The target is the endoribonuclease YoeB from Ligilactobacillus.

Target sequence: MKLNVTFTTNAWNQMTEVIRTDKRMAKQVIKLIDDTVRNPFSGLGKPEPLKMELQGFWSKRVDKKNRMVYRVTSEAIEIIAIKGHYE

Starting nanobody, numbered sequentially along the chain: QVQLVESGGGLVQAGDSLRVSCAGSGFTFSSYIMGWFRQAPGKEREFVASILSNGRTKYADSVRGRFTISRDNAESMMYLQMNSLKPEDTAVYYCAAAKYLYAPDQWLSNADYWGQGTQVTVSS

Predicted complex (target, then binder):
């Protein structure tokens, strides 16, 4: 069974902006999301668990400067960001 | 009131099998990622296995191929079938529940609920 996909308002705004301005990046993000619902523990984008106050979140590489930050419940993947990577 | 209660521990000999169980109550069991941890005397509690509500599993390398985690969401039960037991598997086994997927080393600080544990002793 595949996990559901949810976006925070921030992540949704980022996604809609990327769809309008960078179709190559939009395709990459969709590819990562599709892989993550099948492979929440591993897979594309070199998933890494985040540390400190961000424990429970994971990061996958979208490109050189952008990461998809998400967390996983028993029922869904919650995407909180798809752009940025900085501290 | 939330409870996780382990059972089924005991004394067995090396090479034997044993099944431990975890009963959950007071929360929506199917909304949680469930896990087994163990703690040997003088050591830190370590990850054994975890399972999502949809049945996807992860195992520690030391138990892969010998242990099988499973869950029954309708009965709010989780199980750990332990085959080919070794003396180094001797530990108190704890069940845990977490709302989010954590890396194995992050559960100790972040799991929402823990059971009291059940002792498994494997003699040589």
């Amino acid at each position: 069974m595949k996990l559901n996909v949810t976006f925070t308002t921030n992540a949704w705004n980022q996604m809609t902006e990327v769809i309008r301005t960078d179709k190559r990046m939009a395709k990459q993000v969709i590819k990562l999301i599709d892989d993550t619902v099948r492979n929440p523990f591993s897979g594309l984008g070199k998933p890494e668990p985040l540390k400190m106050e961000l424990q429970g979140f994971w990061s996958k590489r979208v490109d050189k400067k952008n990461r998809m930050v998400y967390r996983v419940t028993s029922e869904a993947i919650e995407i909180i960001a798809i752009k940025g990577h900085y501290e | 009131q939330v409870q996780l209660v382990e059972s089924g521990g005991g004394l067995v000999q090396a090479g034997d099998s044993l099944r431990v169980s975890c009963a959950g109550s007071g929360f929506t069991f199917s909304s949680y990622i469930m896990g087994w941890f163990r703690q040997a005397p003088g050591k830190e509690r370590e990850f054994v296995a975890s399972i999502l509500s949809n049945g996807r599993t992860k195992y520690a390398d030391s138990v892969r191929g010998r242990f099988t985690i499973s869950r029954d969401n309708a009965e709010s039960m989780m199980y750990l079938q332990m085959n080919s037991l070794k003396p180094e598997d001797t530990a108190v086994y704890y069940c845990a529940a977490a709302k989010y997927l954590y890396a194995p080393d992050q559960w100790l600080s972040n799991a929402d609920y823990w059971g009291q544990g059940t002792q498994v002793t494997v003699s040589s």

All structures and effects described here are computed predictions, and none has been checked by experiment.

The first variant changes Tyr32 to Trp in the binder's CDR1, where the tyrosine hydrogen-bonds through its backbone to Ser74 of the target. Relative to the starting design, the mutation leaves the predicted association essentially unaltered, and it is not kept. Trp32 makes the same backbone bond, so one aromatic ring seems able to stand in for another here.

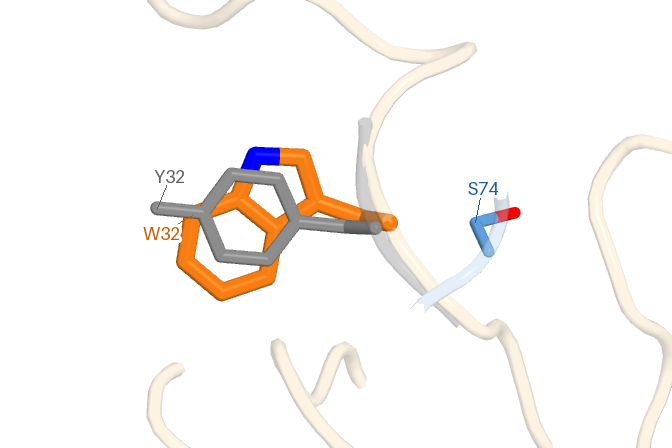
Tyr32 to Trp beside Ser74, with the old side chain in gray, the new one in orange and the target in blue. Only one of the repeated predictions is pictured each time, with dashes for its possible hydrogen bonds; some don't hold up in repeat predictions, and the text doesn't count them.

In CDR2, Leu52 to Ser replaces a side chain that rests against the target's Leu3 and Phe41. The model estimates that this greatly diminishes binding, so the leucine stays. No reliable placement on the target emerges for this variant. A small polar residue probably cannot supply the hydrophobic contact that leucine offers these nonpolar neighbours.

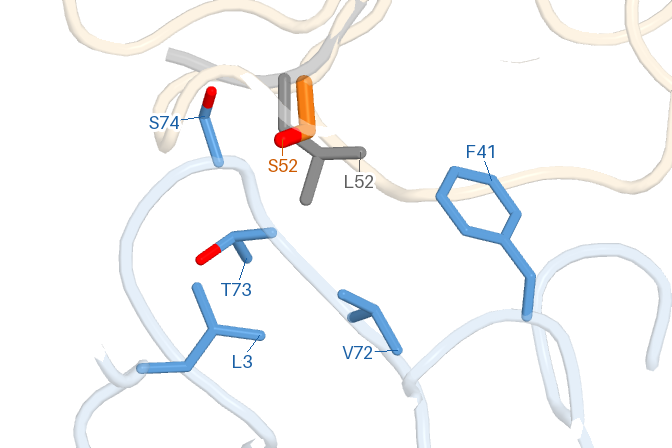
Leu52 to Ser, overlaid on the earlier design's pose, with target residues Leu3, Phe41 and Val72 to Ser74.

Leu101 to Asp alters a CDR3 residue that nestles against the target's Phe41, Trp58 and Val72 and uses its backbone to hydrogen-bond to the latter two, both in strands. The mutation likely makes the nanobody a far looser binder and is dropped. The complex cannot be modelled with confidence. Aspartate would have to shed water to enter this hydrophobic site, which plausibly accounts for much of the loss.

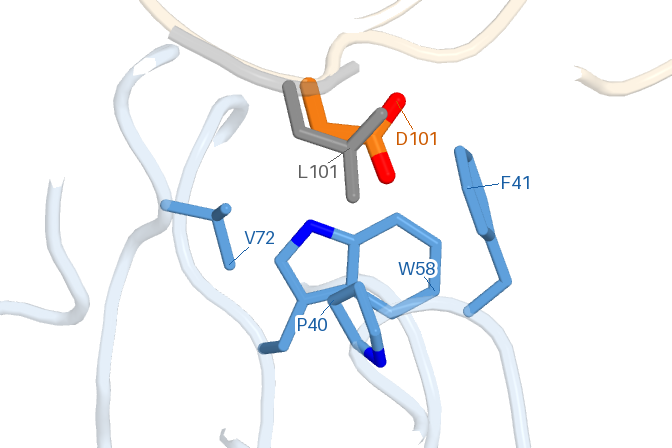
Leu101 to Asp, overlaid on the earlier design's pose, with target residues Pro40, Phe41, Trp58 and Val72.

Also in CDR3, Ala103 to Gly removes a methyl group that touches the target's Pro49. Under this variant, interaction with the target is expected to be strongly disfavoured, and the alanine is retained. The binding geometry becomes uncertain. Besides giving up a nonpolar contact, glycine may make the loop too flexible to hold its neighbours in position.

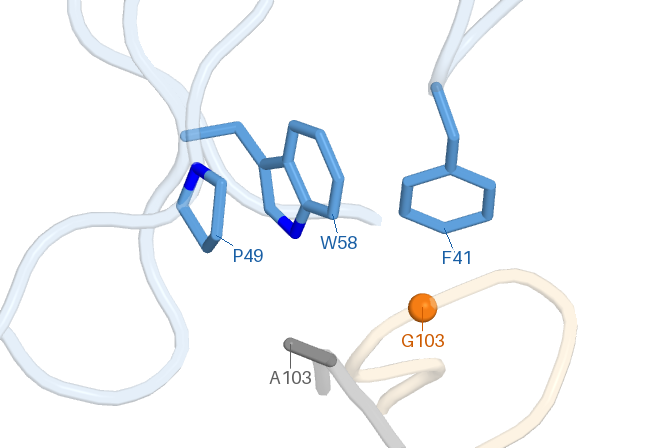
Ala103 to Gly, shown with the target's Phe41, Pro49 and Trp58.

Ser53 to Ile changes a CDR2 residue that lies against the target's Ser74 and bonds to it through the backbone. With this mutation, the nanobody ends up binding much worse in the prediction, so the serine remains. Ile53 keeps both interactions, and the contacts therefore do not explain the drop. Branching close to the backbone may be awkward at this position.

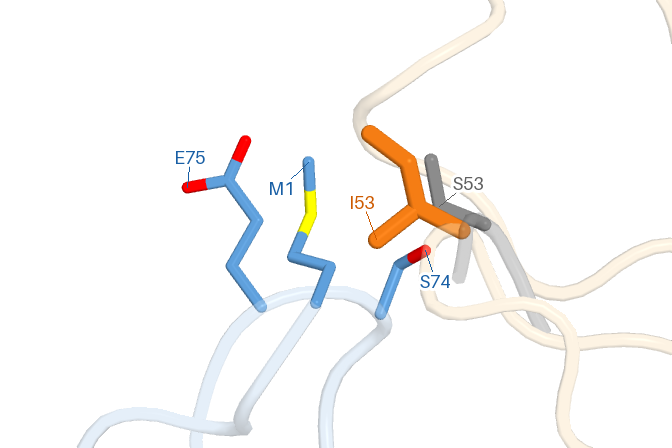
Ser53 to Ile near the target's Met1, Ser74 and Glu75.

Leu52 to Ile rearranges the CDR2 side chain that meets the target's Leu3 and Phe41. Versus the starting design, this variant is probably the stronger binder, and it becomes the working design. Ile52 leaves Leu3, stays on Phe41 and picks up the target's Pro40 and Ser74. It preserves the size and hydrophobicity that serine lacks, and its shape may fit better between these target loops.

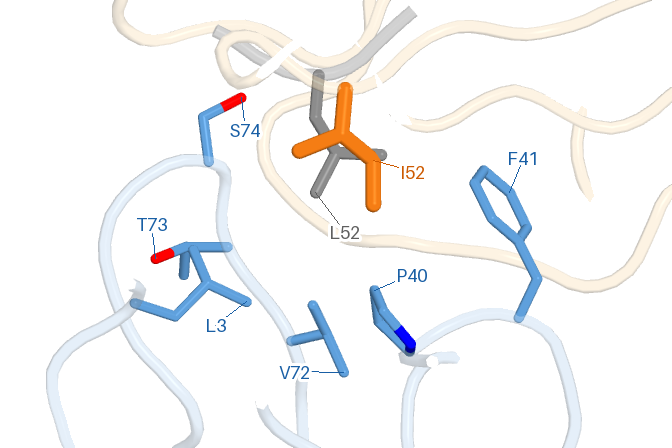
Leu52 to Ile among the target's Leu3, Pro40, Phe41 and Val72 to Ser74.

Tyr102 to Asp replaces a CDR3 ring that lies over the target's Gln55 and Gly56. Relative to the working design, the mutation sharply weakens the predicted association and is discarded. The model finds no dependable pose. Glycine leaves the target's backbone exposed, and a flat ring can presumably cover that surface in a way that a short, charged side chain cannot.

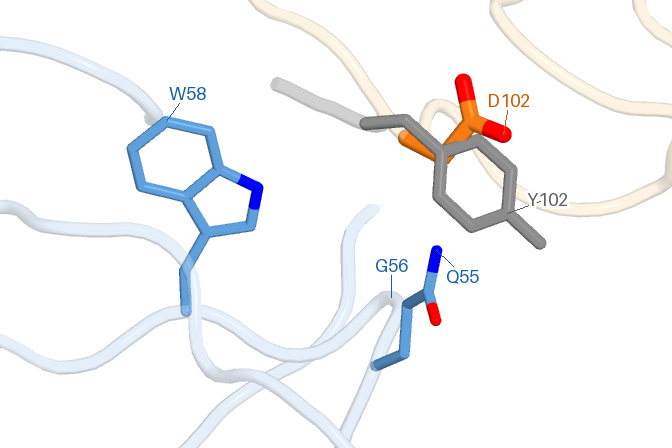
Tyr102 to Asp, shown with the target's Gln55, Gly56 and Trp58.

In CDR2, Lys58 to Arg exchanges one positive residue for another where the binder leans on the target's Phe41. The model estimates that this boosts binding, and Arg58 joins Ile52 in the working design. The arginine also sits against Phe41, and its flat guanidinium group may suit the aromatic ring better than lysine's amine does. The gain comes even though the binder's Ile52 loses touch with the target's Pro40 and Phe41, and its Ala103 with the target's Trp58.

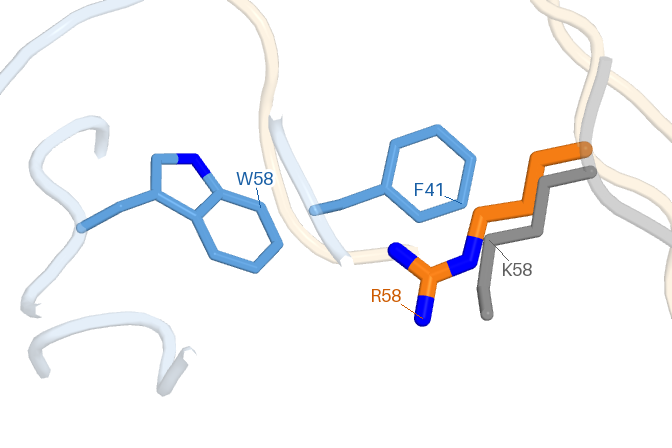
The binder's Lys58 to Arg beside the target's Phe41 and Trp58.

Ser30 to Pro affects a CDR1 residue whose backbone hydrogen-bonds to the target's Ser74 in the working design. The mutation likely makes the binder neither tighter nor looser, and it is not carried forward. Pro30 loses the bond and only grazes the target's Ser74 and Glu75. The bond may be dispensable, or proline's rigidity may compensate for it.

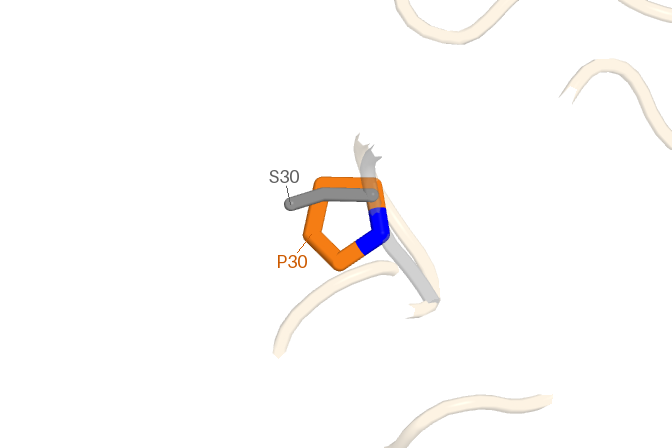
Ser30 to Pro, with no target residue close enough to be drawn.

Ser53 to Tyr puts a large ring at the CDR2 position where serine touches and hydrogen-bonds to the target's Ser74. Under this variant, interaction with the target is predicted to be favoured, and the working design now carries Ile52, Tyr53 and Arg58. The tyrosine turns to the target's N-terminus, lying against Met1 and Leu3 and hydrogen-bonding to the Met1 backbone. The binder's Ser31 also gains a backbone bond to the target's Ser74. Length combined with a polar tip probably lets tyrosine engage a site that serine and isoleucine do not.

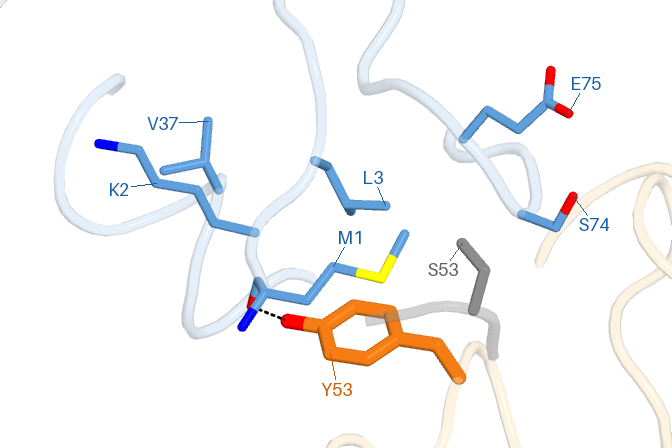
Ser53 to Tyr with the target's Met1 to Leu3, Val37, Ser74 and Glu75.

Leu101 to Ile moves the branch point of the CDR3 side chain seated among the target's Phe41, Trp58 and Val72. With this change, the nanobody is expected to end up binding far worse, so the leucine is kept. As with aspartate, no trustworthy pose results. Hydrophobicity alone is apparently not enough: the site seems to need leucine's shape, and a branch next to the backbone could disturb the hydrogen bonds to the target's strands.

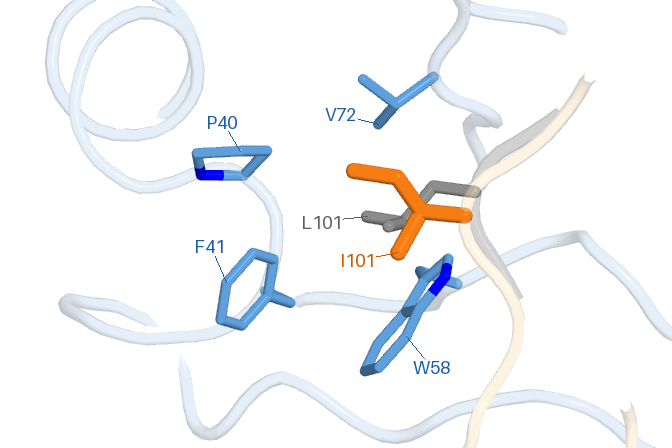
Leu101 to Ile with the target's Pro40, Phe41, Trp58 and Val72.

Tyr53 to Phe removes the hydroxyl from the CDR2 residue that contacts the target's Met1 and Leu3 and bonds to the Met1 backbone. Versus the working design, this variant is probably much the weaker binder, and the tyrosine stays. Phe53 still meets Met1 and Leu3 and adds Ser74, but the hydrogen bond is gone. The binder's Ile33 also comes away from the target's Thr73 and Ser74, and its Ile52 from Ser74. This suggests that the hydroxyl anchors the ring and helps keep nearby residues seated.

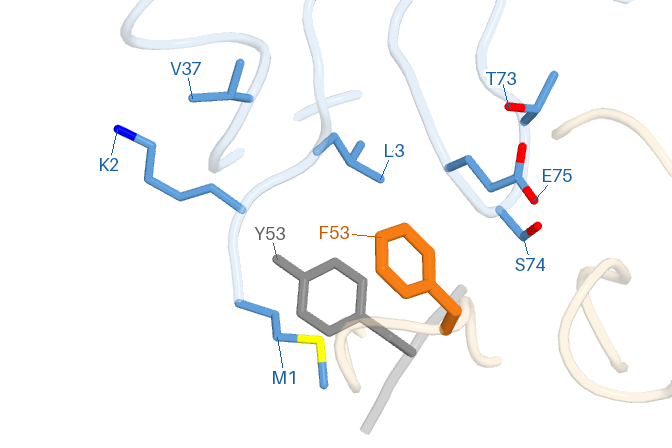
Tyr53 to Phe with the target's Met1 to Leu3, Val37 and Thr73 to Glu75.

Ser30 to Ile enlarges the CDR1 residue that bonds through its backbone to the target's Ser74. Relative to the working design, it greatly weakens the modelled association and is set aside. The backbone bond survives, while the binder's Tyr53 gains contact with the target's Ser74 and its Leu101 with Pro40. However, the binder's Ile33 loses the target's Thr73, and its Ile52 loses Ser74. Since compact proline is tolerated, the bulkier isoleucine may be shifting how the loops sit.

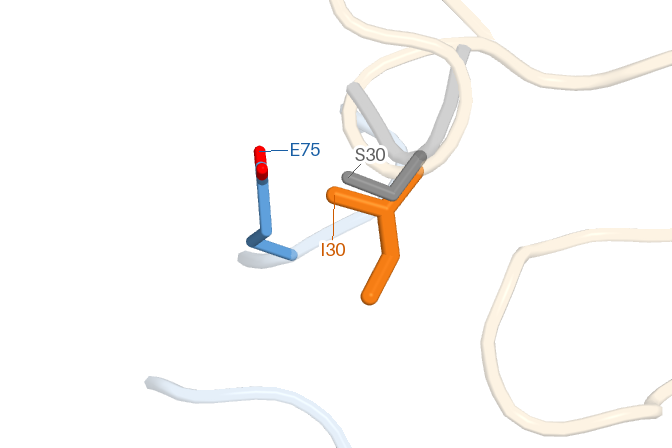
Ser30 to Ile near the target's Glu75.

Tyr32 to Ile swaps out a CDR1 ring that by now only brushes the target's Ser74. The model estimates that binding falls steeply, and the mutation is not adopted. Ile32 is just as peripheral. The binder's Asn54 gains contact with the target's Met1, but its Ile52 and Arg56 part from the target's Ser74 and Pro40, respectively. Given that tryptophan is tolerated, an aromatic residue here may support the binder's own loop structure.

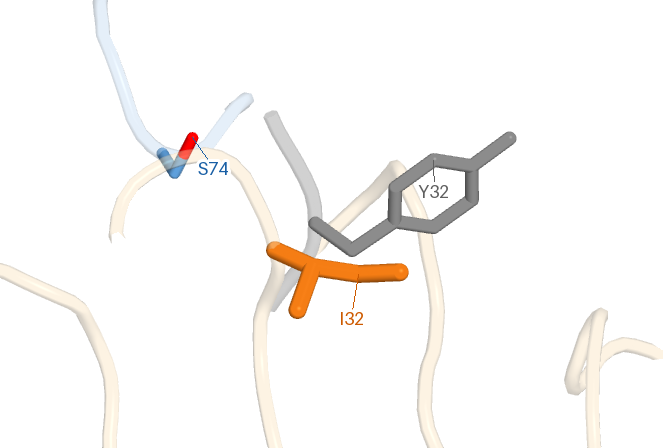
Tyr32 to Ile beside the target's Ser74.

Ile52 to Phe brings a ring to the CDR2 position that now rests on the target's Ser74. It likely makes the nanobody a much looser binder, so the isoleucine remains. Phe52 contacts the target's Val72 instead, and the binder's Leu101 gains Pro40. In CDR1, Ser30 loses its bond to the target's Ser74, and Ile33 its contact with Thr73. With serine seemingly too small or polar and phenylalanine too bulky, the position appears to suit a medium aliphatic side chain.

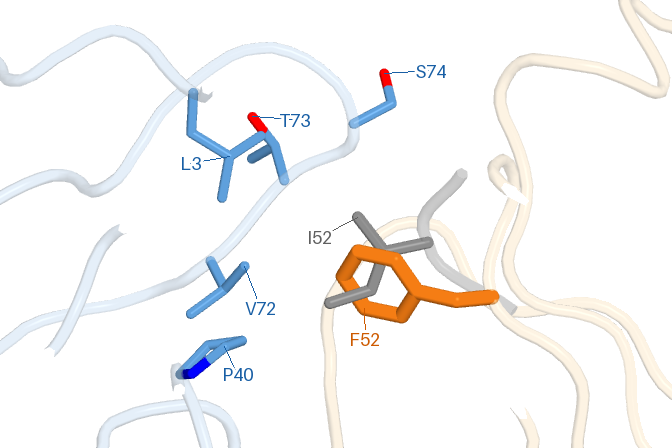
Ile52 to Phe among the target's Leu3, Pro40 and Val72 to Ser74.

Arg58 to Ile shortens and neutralizes the CDR2 side chain lying on the target's Phe41. Under this variant, interaction with the target is predicted to be disfavoured, and the arginine is kept. Ile58 still touches Phe41, while the binder's Tyr53 gains the target's Ser74 and its Arg56 loses Pro40. Simple nonpolar contact seems to be worth less here than a long, flat-ended cation against the ring.

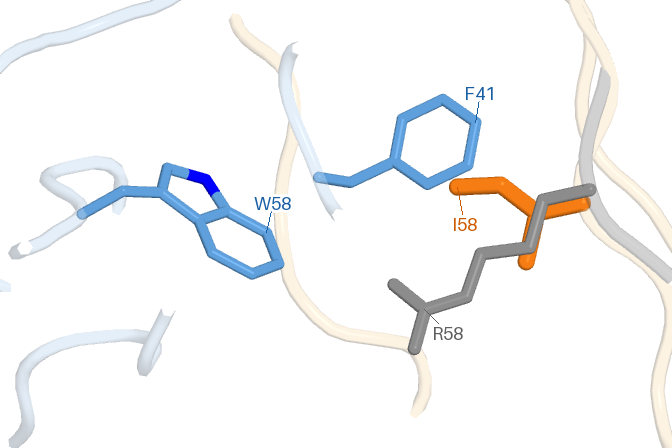
The binder's Arg58 to Ile beside the target's Phe41 and Trp58.

The best design overall combines Leu52 to Ile, Ser53 to Tyr and Lys58 to Arg, all in CDR2. It is predicted to bind far better than the starting nanobody, with a confidently modelled interface.

Final sequence: QVQLVESGGGLVQAGDSLRVSCAGSGFTFSSYIMGWFRQAPGKEREFVASIIYNGRTRYADSVRGRFTISRDNAESMMYLQMNSLKPEDTAVYYCAAAKYLYAPDQWLSNADYWGQGTQVTVSS

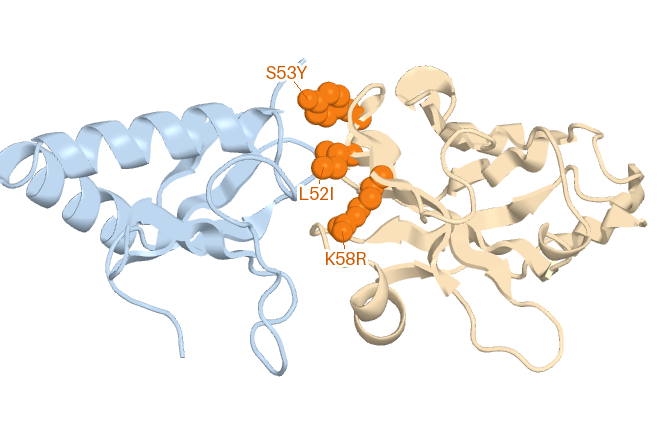
The whole final complex, with the target in pale blue, the binder in pale orange and the mutated side chains as orange spheres.

For this target, the predictions favour leaving the CDR3 core intact. That means leucine at binder position 101 against the target's Phe41, Trp58 and Val72, tyrosine at 102 over Gln55 and Gly56, and alanine at 103 on Pro49. In CDR2 they favour isoleucine at 52 beside the target's Ser74, tyrosine at 53 with its hydroxyl available to the Met1 backbone, and arginine at 58 on Phe41. CDR1 does best with a compact residue at 30 and an aromatic one at 32.

Other modelled contacts are never varied, so their importance is unknown. The binder's Ser31 and Ile33 meet the target's Thr73–Ser74 loop, Arg56 bonds to the backbone of the target's Arg38, Tyr100 lies on Arg71 and Thr73, and Gln106 and Asn110 engage Gln55.

The predictions argue against aspartate at binder positions 101 and 102, glycine at 103, serine or phenylalanine at 52, and phenylalanine at 53. They also disfavour isoleucine at 30, 32, 53, 58 and 101. This surface appears to reward exact shape and a well-placed polar group more than added hydrophobicity.